Student: What surface does the binder cover on this target, an intracellular proteinase inhibitor BsuPI domain-containing protein from a candidate division NC10 bacterium?

Target: MAMAIKAAPGYWRSLLLVAFLGTSLSAAHPPGGVVVSVGGLKRISPKQTNFEVSITNNGETPIFLAGINYESGPSPELVFIEHERERDEWLTINCMDTEPPDTIRLNAGETITRKIWWELPMSVVCGNPVTSFEGRFRIQVRYFQSDAEVRAYLKKLFSNHWKEARAAAAFSEPFEVPPYQH

Starting minibinder: MTEEEKARALYKFLLSKFRKIFEFLNETAPNPKTPEEIEELAEKAAEAALYDYQKNGYRKSFPIYVYAALS

Predicted structure:
């Protein structure tokens, strides 16, 4: 169960290294079948960018997603966004901000698409917020093997142990936000 | 829509979200809260989130307000 270590932010890198040292019996190889893509990227204003995220399960078993119930909505309620600080260092700029028990099953071969409204300053701030759309970004999607795993994750997320909530993750290719032309 | 109408709509949205969160946490709580207690917690959290949003144009993540309401 390898996380996307080489793409993780600097302090997340340290966290992932500790996790690797501690895992021996439960480790599973990373699922190579969850694909995240970004499209329809459009600058709406100096402080707002909209885009679409598509999540495809190219694996052979169902996966489960948290917090993307709505067909469209503000970014903190639907996705994690990461900003590249330095090459190979990605910093998560928001928290997941979802309501339980929002669980979506994505069967093998299925795709869901969500429309994201991304505003600065972020309506929800946690981690490493940004004040501009400069640089490279990517979308992180966390996924699970069962509804029970989603629920356990969410329960930890809403506790004083929220920093310890862990999940498998898939990432989009990096992208840049177009300049505002209005 | 007036600013007052927008605030009421946002409050109702926040209240609905926090109620679901506290109900979720209550499902496995060792000392379950009554519906009235859950509503009071949800109101407290929603009011705090609305205040932050009106003051700053943004709010903190839901867990922060859940936390504050429980403490």
């Amino acid at each position: 169960m390898a996380m996307a270590i080489k793409a993780a932010p600097g302090y997340w890198r340290s966290l992932l290294l500790v996790a690797f040292l501690g895992t021996s019996l439960s480790a599973a190889h990373p699922p190579g079948g969850v694909v995240v893509s970004v499209g329809g990227l459009k600058r709406i204003s100096p402080k707002q960018t909209n885009f679409e995220v598509s999540i495809t399960n190219n694996g052979e078993t169902p996966i489960f997603l948290a917090g993307i119930n709505y067909e469209s909505g503000p970014s903190p309620e639907l996705v994690f966004i990461e900003h590249e600080r330095e090459r190979d260092e990605w910093l998560t700029i928001n928290c997941m901000d979802t309501e339980p028990p929002d669980t979506i099953r994505l069967n093998a071969g299925e795709t869901i698409t969500r429309k994201i409204w991304w505003e600065l300053p972020m309506s929800v701030v946690c981690g490493n917020p940004v004040t501009s759309f400069e640089g490279r970004f990517r979308i992180q999607v966390r996924y699970f093997q069962s509804d029970a795993e989603v629920r356990a994750y969410l329960k930890k997320l809403f506790s004083n142990h929220w920093k310890e909530a862990r999940a498998a993750a898939a990432f989009s290719e990096p992208f840049e936000v177009p300049p505002y032309q209005h | 829509m007036t600013e007052e109408e927008k605030a009421r709509a946002l409050y109702k949205f926040l209240l609905s979200k926090f109620r679901k969160i506290f109900e979720f946490l209550n499902e496995t709580a060792p000392n379950p809260k009554t519906p009235e207690e859950i509503e009071e917690l949800a109101e407290k959290a929603a009011e705090a989130a609305l205040y932050d949003y009106q003051k700053n144009g943004y709010r903190k993540s839901f867990p922060i307000y859940v936390y504050a309401a429980l403490s």

Tutor: It covers a helical patch around the target's Arg151, Lys155 and Phe158, and loops carrying Asp97, Glu99, Pro100 and Ser123. All structures and binding outcomes here are computed, not measured.

Student: The first trial changes leucine 25 to methionine. That leucine, in the binder's first helix, packs against the target's Phe158.

Tutor: It is a predicted loss, with no reliable pose. Branched leucine may fit the aromatic ring better than flexible methionine.

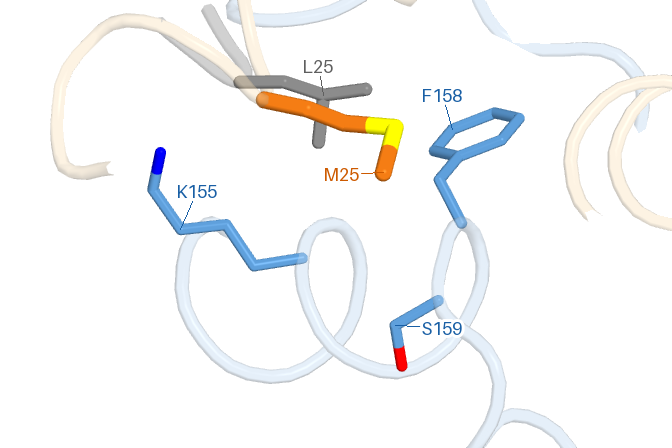
Leucine 25 to methionine near the target's Lys155 and Phe158, with the old side chain gray, the new orange and target residues blue. The close-ups each come from a single predicted structure, whose polar contacts are dashed; only those that persist from model to model count as bonds in the text.

Student: What about phenylalanine 24 to methionine with proline 63 to valine? Phe24 lies against the target's Pro100, Arg151, Leu154 and Lys155, while Pro63, in the third helix, meets its Phe158.

Tutor: The pair brings a predicted loss and an uncertain placement. Removing a broad ring or a rigid proline could each be responsible.

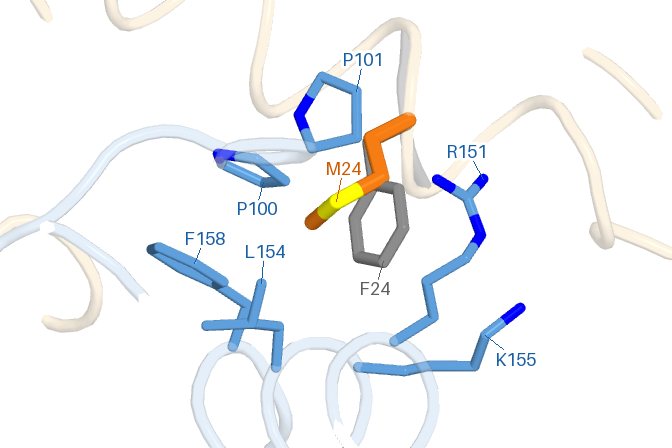
Phenylalanine 24 to methionine, overlaid on the earlier pose, by the target's Pro100 and Leu154.

Student: And phenylalanine 24 to leucine with glutamate 27 to aspartate? Glu27, a turn along the helix, forms a salt bridge with the target's Arg151.

Tutor: The predicted loss is large, and no pose is dependable. Both side chains shrink, so perhaps neither spans the gap.

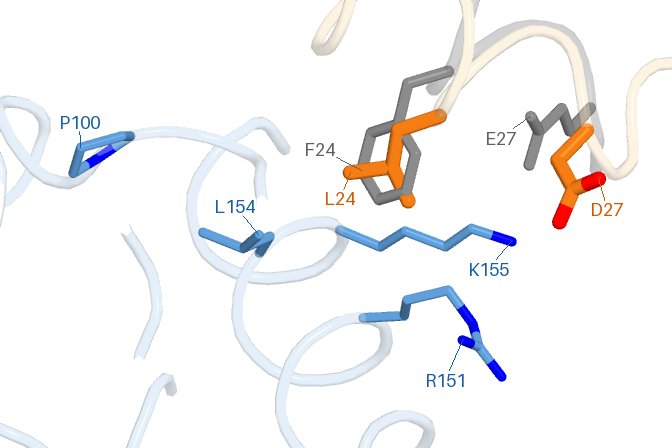
Phenylalanine 24 to leucine and glutamate 27 to aspartate near the target's Arg151 and Leu154.

Student: Take arginine 59 to methionine. This loop residue pairs with the target's Asp97 and hydrogen bonds to its Ser123, backbone to backbone.

Tutor: That gives a predicted loss, again without a trustworthy pose. Methionine is long but uncharged, which suggests the salt bridge matters.

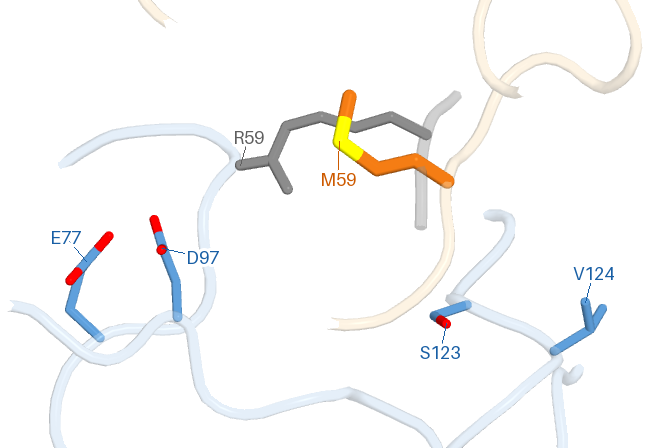
Arginine 59 to methionine beside the target's Asp97 and Ser123.

Student: How about phenylalanine 13 to leucine with tyrosine 58 to phenylalanine? Phe13 grazes the target's Glu77, and Tyr58, in the loop, rests on its Pro121 and Ser123.

Tutor: Predicted binding is about unchanged, so neither is kept. Leu13 has no lasting contact, while Phe58 retains the packing and adds the target's Pro129. The ring seems sufficient in this setting.

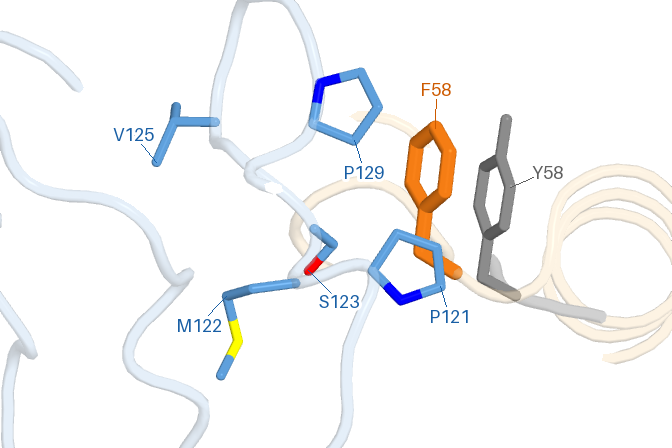
Tyrosine 58 to phenylalanine by the target's Pro121, Ser123 and Pro129.

Student: What of tyrosine 67 to arginine? From the third helix, Tyr67 touches the target's Ser159 and Asn160, hydrogen bonding to the latter's backbone.

Tutor: A predicted gain makes this the working design. Arg67 bonds to the backbone of the target's Leu157 and packs against Phe158, Ser159 and Trp162. Its long chain probably suits the aromatic surface while its tip reaches a backbone carbonyl.

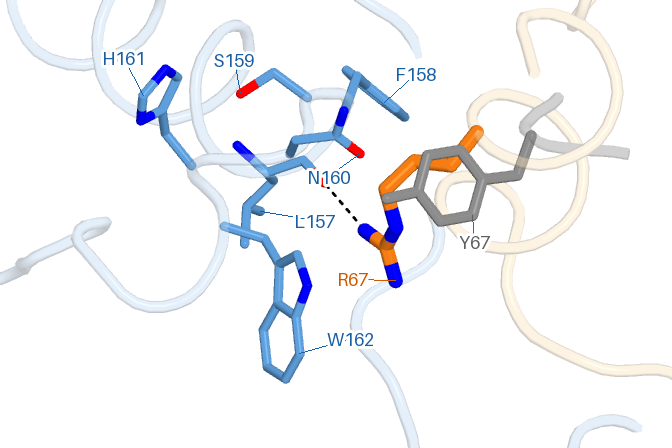
Tyrosine 67 to arginine among the target's Leu157, Phe158 and Trp162.

Student: Now threonine 28 to aspartate with arginine 59 to valine. Thr28 hydrogen bonds to the target's Lys155, and Arg59 now meets its Val124 and Val125 besides Asp97 and Ser123.

Tutor: Together they are a predicted loss. Asp28 forms a salt bridge with Lys155, but Val59 keeps only the backbone bond to Val125, and the binder's Phe62 loses its backbone bond to Asp97. The loosened loop may outweigh the new charge pair.

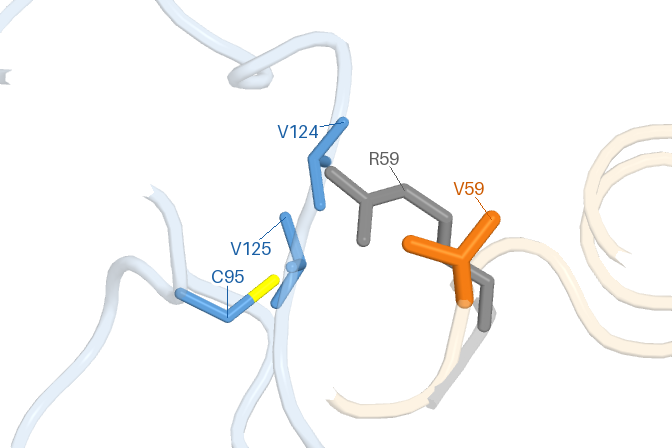
Arginine 59 to valine, with the old binder overlaid on the new pose, near the target's Val124 and Val125.

Student: Suppose we change lysine 17 to glutamine and arginine 59 to glutamine. Lys17, in the first helix, pairs with the target's Glu99, as Arg59 does with Asp97.

Tutor: A predicted loss follows. Gln17 rests on the target's Pro100, Gln59 retains just a backbone bond to Ser123, and the binder's Lys20 also loses its salt bridge to Glu99. Neutral amides seem poor partners for this acidic loop.

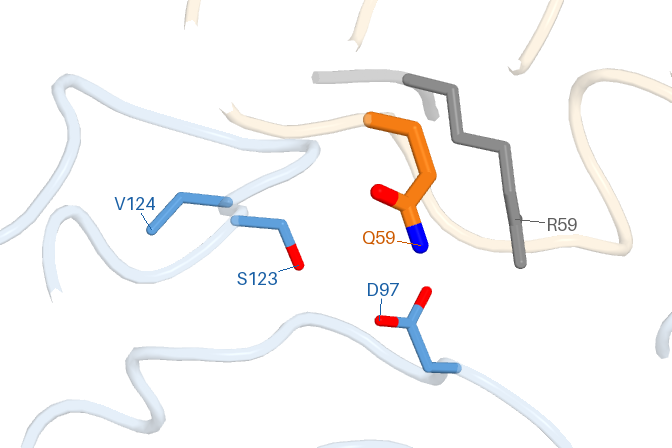
Arginine 59 to glutamine near the target's Asp97, Ser123 and Val124.

Student: And proline 30 to glutamate with arginine 59 to tyrosine? Pro30 sits in a loop with no lasting target contact, unlike Arg59 at the target's Asp97.

Tutor: This comes out as a predicted loss. Glu30 makes no steady contact either, and Tyr59 only brushes the target's Ser123. The missing salt bridge is a likely cause, though Pro30 could matter to the fold.

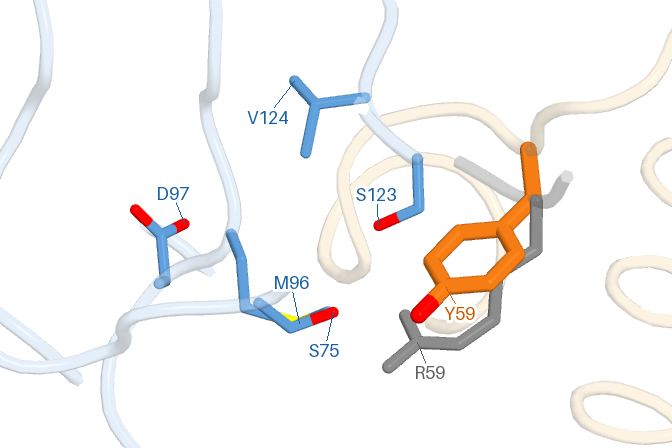
Arginine 59 to tyrosine by the target's Asp97 and Ser123.

Student: What if we pair leucine 25 to alanine with arginine 59 to glutamine? Leu25 now touches the target's Lys155 and Phe158, and Arg59 still holds Asp97.

Tutor: The result is a large predicted loss with no credible pose. Alanine removes hydrophobic bulk and glutamine removes charge, plausibly weakening separate parts of the interface at once.

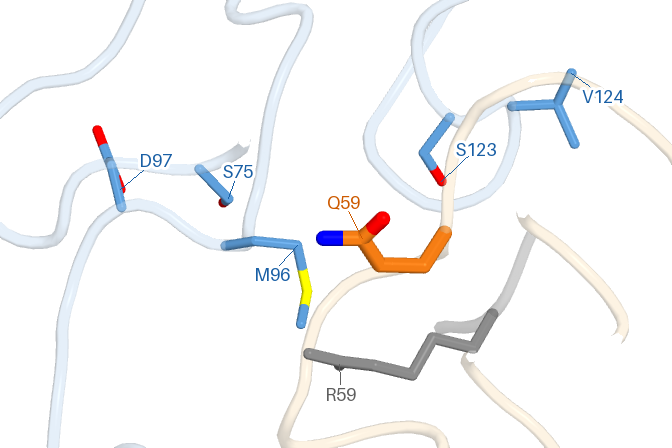
Arginine 59 to glutamine beside the target's Asp97 and Val124.

Student: Consider lysine 12 to glutamate with phenylalanine 62 to leucine. Lys12 has no steady target contact. Phe62, in the third helix, packs on the target's Asp97 and Thr98, with a backbone bond to Asp97.

Tutor: They give a predicted gain, and both enter the working design. Leu62 keeps the Asp97 contacts, Glu12 stays clear of the target, and the binder's Lys17 picks up a salt bridge to the target's Glu77. That may help, but neither replacement can be credited alone.

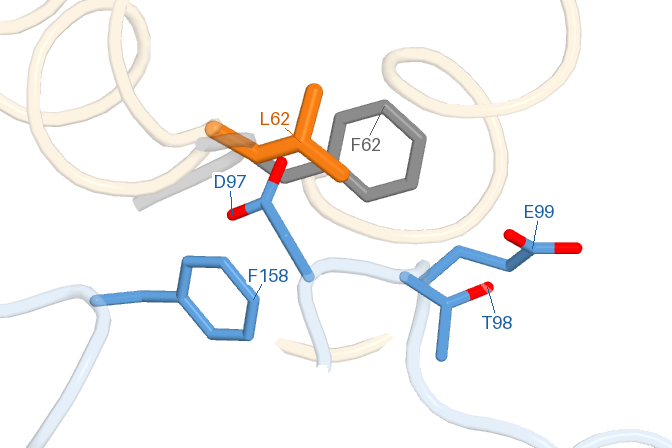
Phenylalanine 62 to leucine near the target's Asp97 and Thr98.

Student: How does phenylalanine 24 to methionine fare with glutamate 27 to aspartate? Phe24 still lies between the target's Pro100 and its helix, and Glu27 pairs with Arg151.

Tutor: Here the predicted loss is large. Met24 touches the target's Pro100 and Phe158 but leaves Arg151, Leu154 and Lys155, and Asp27 has no steady partner. Aspartate has the charge but apparently lacks the reach.

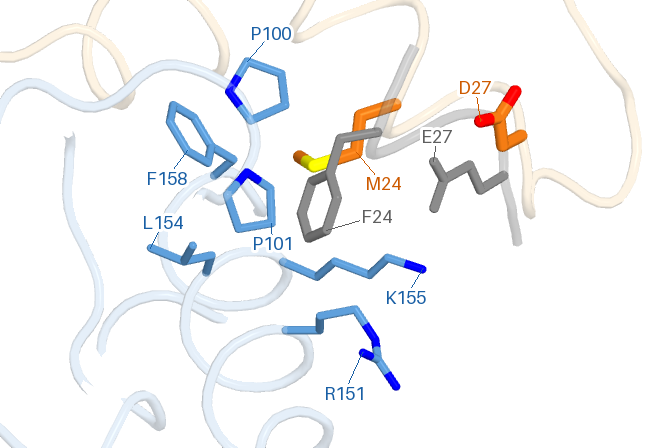
Phenylalanine 24 to methionine and glutamate 27 to aspartate by the target's Pro100, Arg151 and Phe158.

Student: Then threonine 28 to aspartate with arginine 59 to tyrosine, where the old residues engage the target's Lys155 and its Asp97 and Ser123 loops, respectively?

Tutor: It amounts to a predicted loss. Asp28 pairs with Lys155, and Tyr59 preserves the contacts from Ser123 to Val125. Yet Asp97 loses both its salt bridge and its bond to the binder's Leu62, so backbone pairing at position 59 seems insufficient.

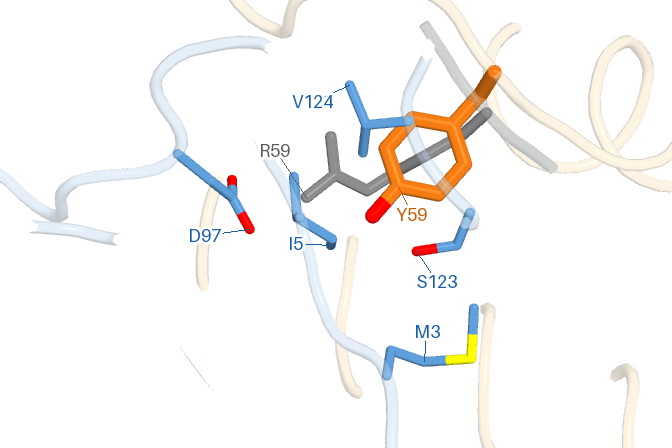
Arginine 59 to tyrosine near the target's Asp97, Ser123 and Val124.

Student: What about tyrosine 58 to phenylalanine with valine 66 to leucine? Tyr58 now lies on the target's Ser123 and Val125, and Val66, in the third helix, on its Phe158.

Tutor: A large predicted loss results, and the binder shifts. Phe58 trades Val125 for Pro129, Leu66 stays on Phe158, and the binder's Arg59 loses hold of Ser123 and Val124. Either the missing hydroxyl or the added bulk could be displacing it.

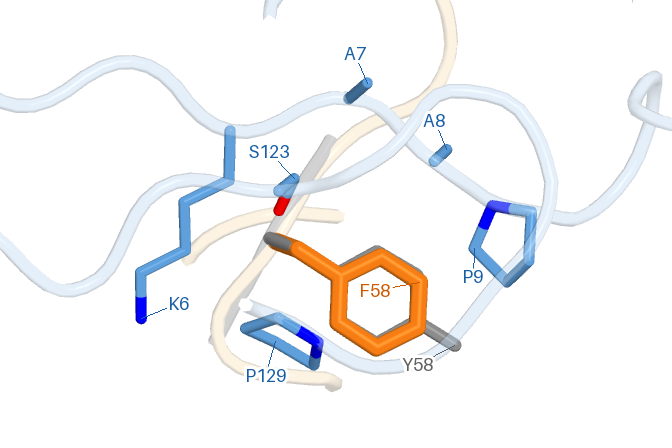
Tyrosine 58 to phenylalanine, with the old binder overlaid on the new pose, near the target's Ser123 and Pro129.

Student: And serine 61 to proline with proline 63 to glutamate? Ser61, in the loop, skims the target's Asp97, Val124 and Val125, while Pro63 packs against its Leu157 and Phe158.

Tutor: This is a predicted gain, and the working design takes both. Pro61 settles against the target's Val124 and Cys126, and Glu63 maintains the earlier packing. Proline may stiffen the loop while adding nonpolar contact, though the two effects are not separated.

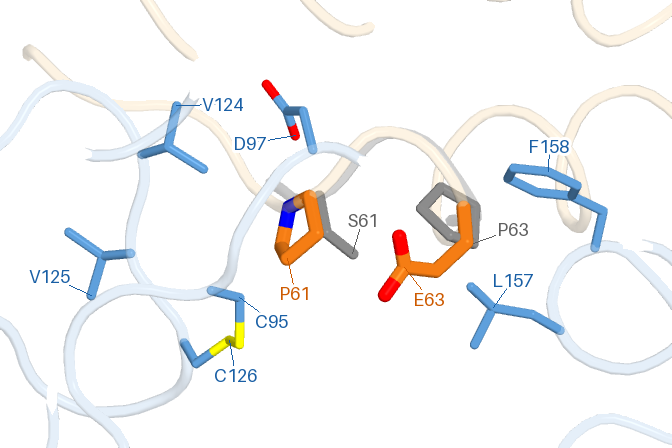
Serine 61 to proline and proline 63 to glutamate by the target's Val124, Cys126, Leu157 and Phe158.

Student: What happens with leucine 62 to phenylalanine, restoring the original? Leu62 packs on the target's Asp97 and bonds to it through the backbone.

Tutor: There is essentially no predicted change, and Leu62 stays. Phe62 makes the same contacts, so either side chain seems to serve. The binder's Lys17 loses its bridge to the target's Glu77, which casts doubt on that bridge explaining the earlier gain.

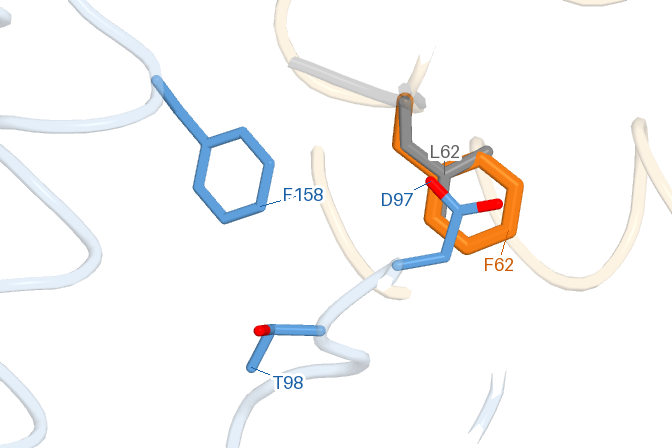
Leucine 62 to phenylalanine beside the target's Asp97 and Thr98.

Student: And tyrosine 58 to phenylalanine alone, starting from its contacts with the target's Ser123 and Val125?

Tutor: It causes a large predicted loss. Phe58 keeps only Val125, and the binder's Arg59, Pro61 and Leu62 lose contacts with the target's Ser123, Val124 and Asp97, respectively. The hydroxyl may help position this loop, though no hydrogen bond from it is identified. Since the same replacement was tolerated earlier alongside Leu13, its effect appears to depend on context.

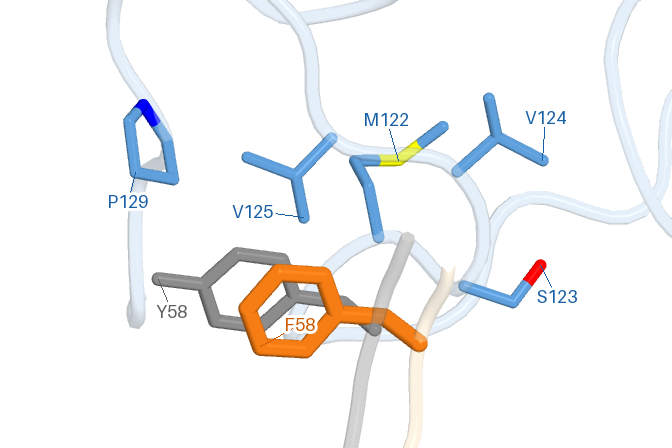
Tyrosine 58 to phenylalanine near the target's Ser123, Val124 and Val125.

Student: How about tyrosine 53 to glutamate with arginine 59 to alanine? Tyr53, in the second helix, packs on the target's Ser123, and Arg59 links its Asp97 with Ser123 through Val125.

Tutor: The pose moves, with a large predicted loss. Glu53 hardly reaches Ser123, Ala59 retains only its backbone bond there, and the binder's Pro61 and Leu62 lose contacts too. Removing both large side chains probably leaves the loop unsupported.

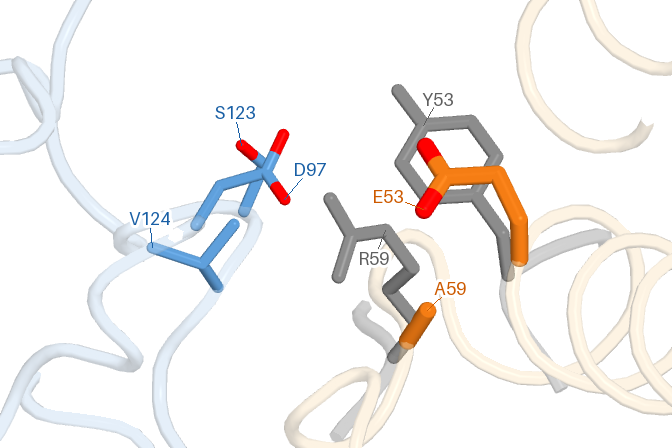
Arginine 59 to alanine and tyrosine 53 to glutamate by the target's Asp97, Ser123 and Val124.

Student: Which design is best overall?

Tutor: The working design carrying Glu12, Pro61, Leu62, Glu63 and Arg67, a large predicted gain over the start with a confidently modelled interface.

Its sequence: MTEEEKARALYEFLLSKFRKIFEFLNETAPNPKTPEEIEELAEKAAEAALYDYQKNGYRKPLEIYVRAALS

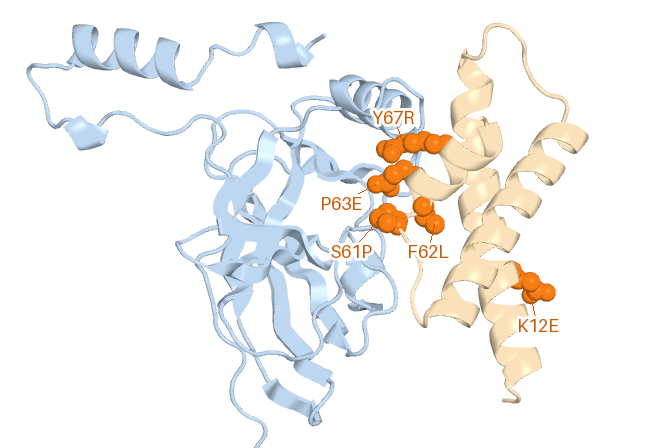
The whole final complex, with the target pale blue, the binder pale orange and side chains differing from the start as orange spheres.

Student: So what does this target want from a binder?

Tutor: Along the target's helix, the predictions favor an aromatic ring at binder position 24, leucine at 25, a glutamate at 27 long enough to reach Arg151, and arginine at 67 against Leu157 and Trp162. At the target's acidic loop, they favor positive charge: the binder's Lys17 and Lys20 facing Glu99, and especially Arg59 facing Asp97. Near the target's Ser123 to Cys126, they favor the binder's Tyr53, Tyr58 and Pro61, the last paired with Glu63, while position 62 accepts leucine or phenylalanine.

Several of these preferences rest on paired replacements. With that caution, the predictions argue against shrinking binder positions 24 and 27, replacing Leu25, neutralizing Arg59, or removing the Tyr58 hydroxyl from the final loop.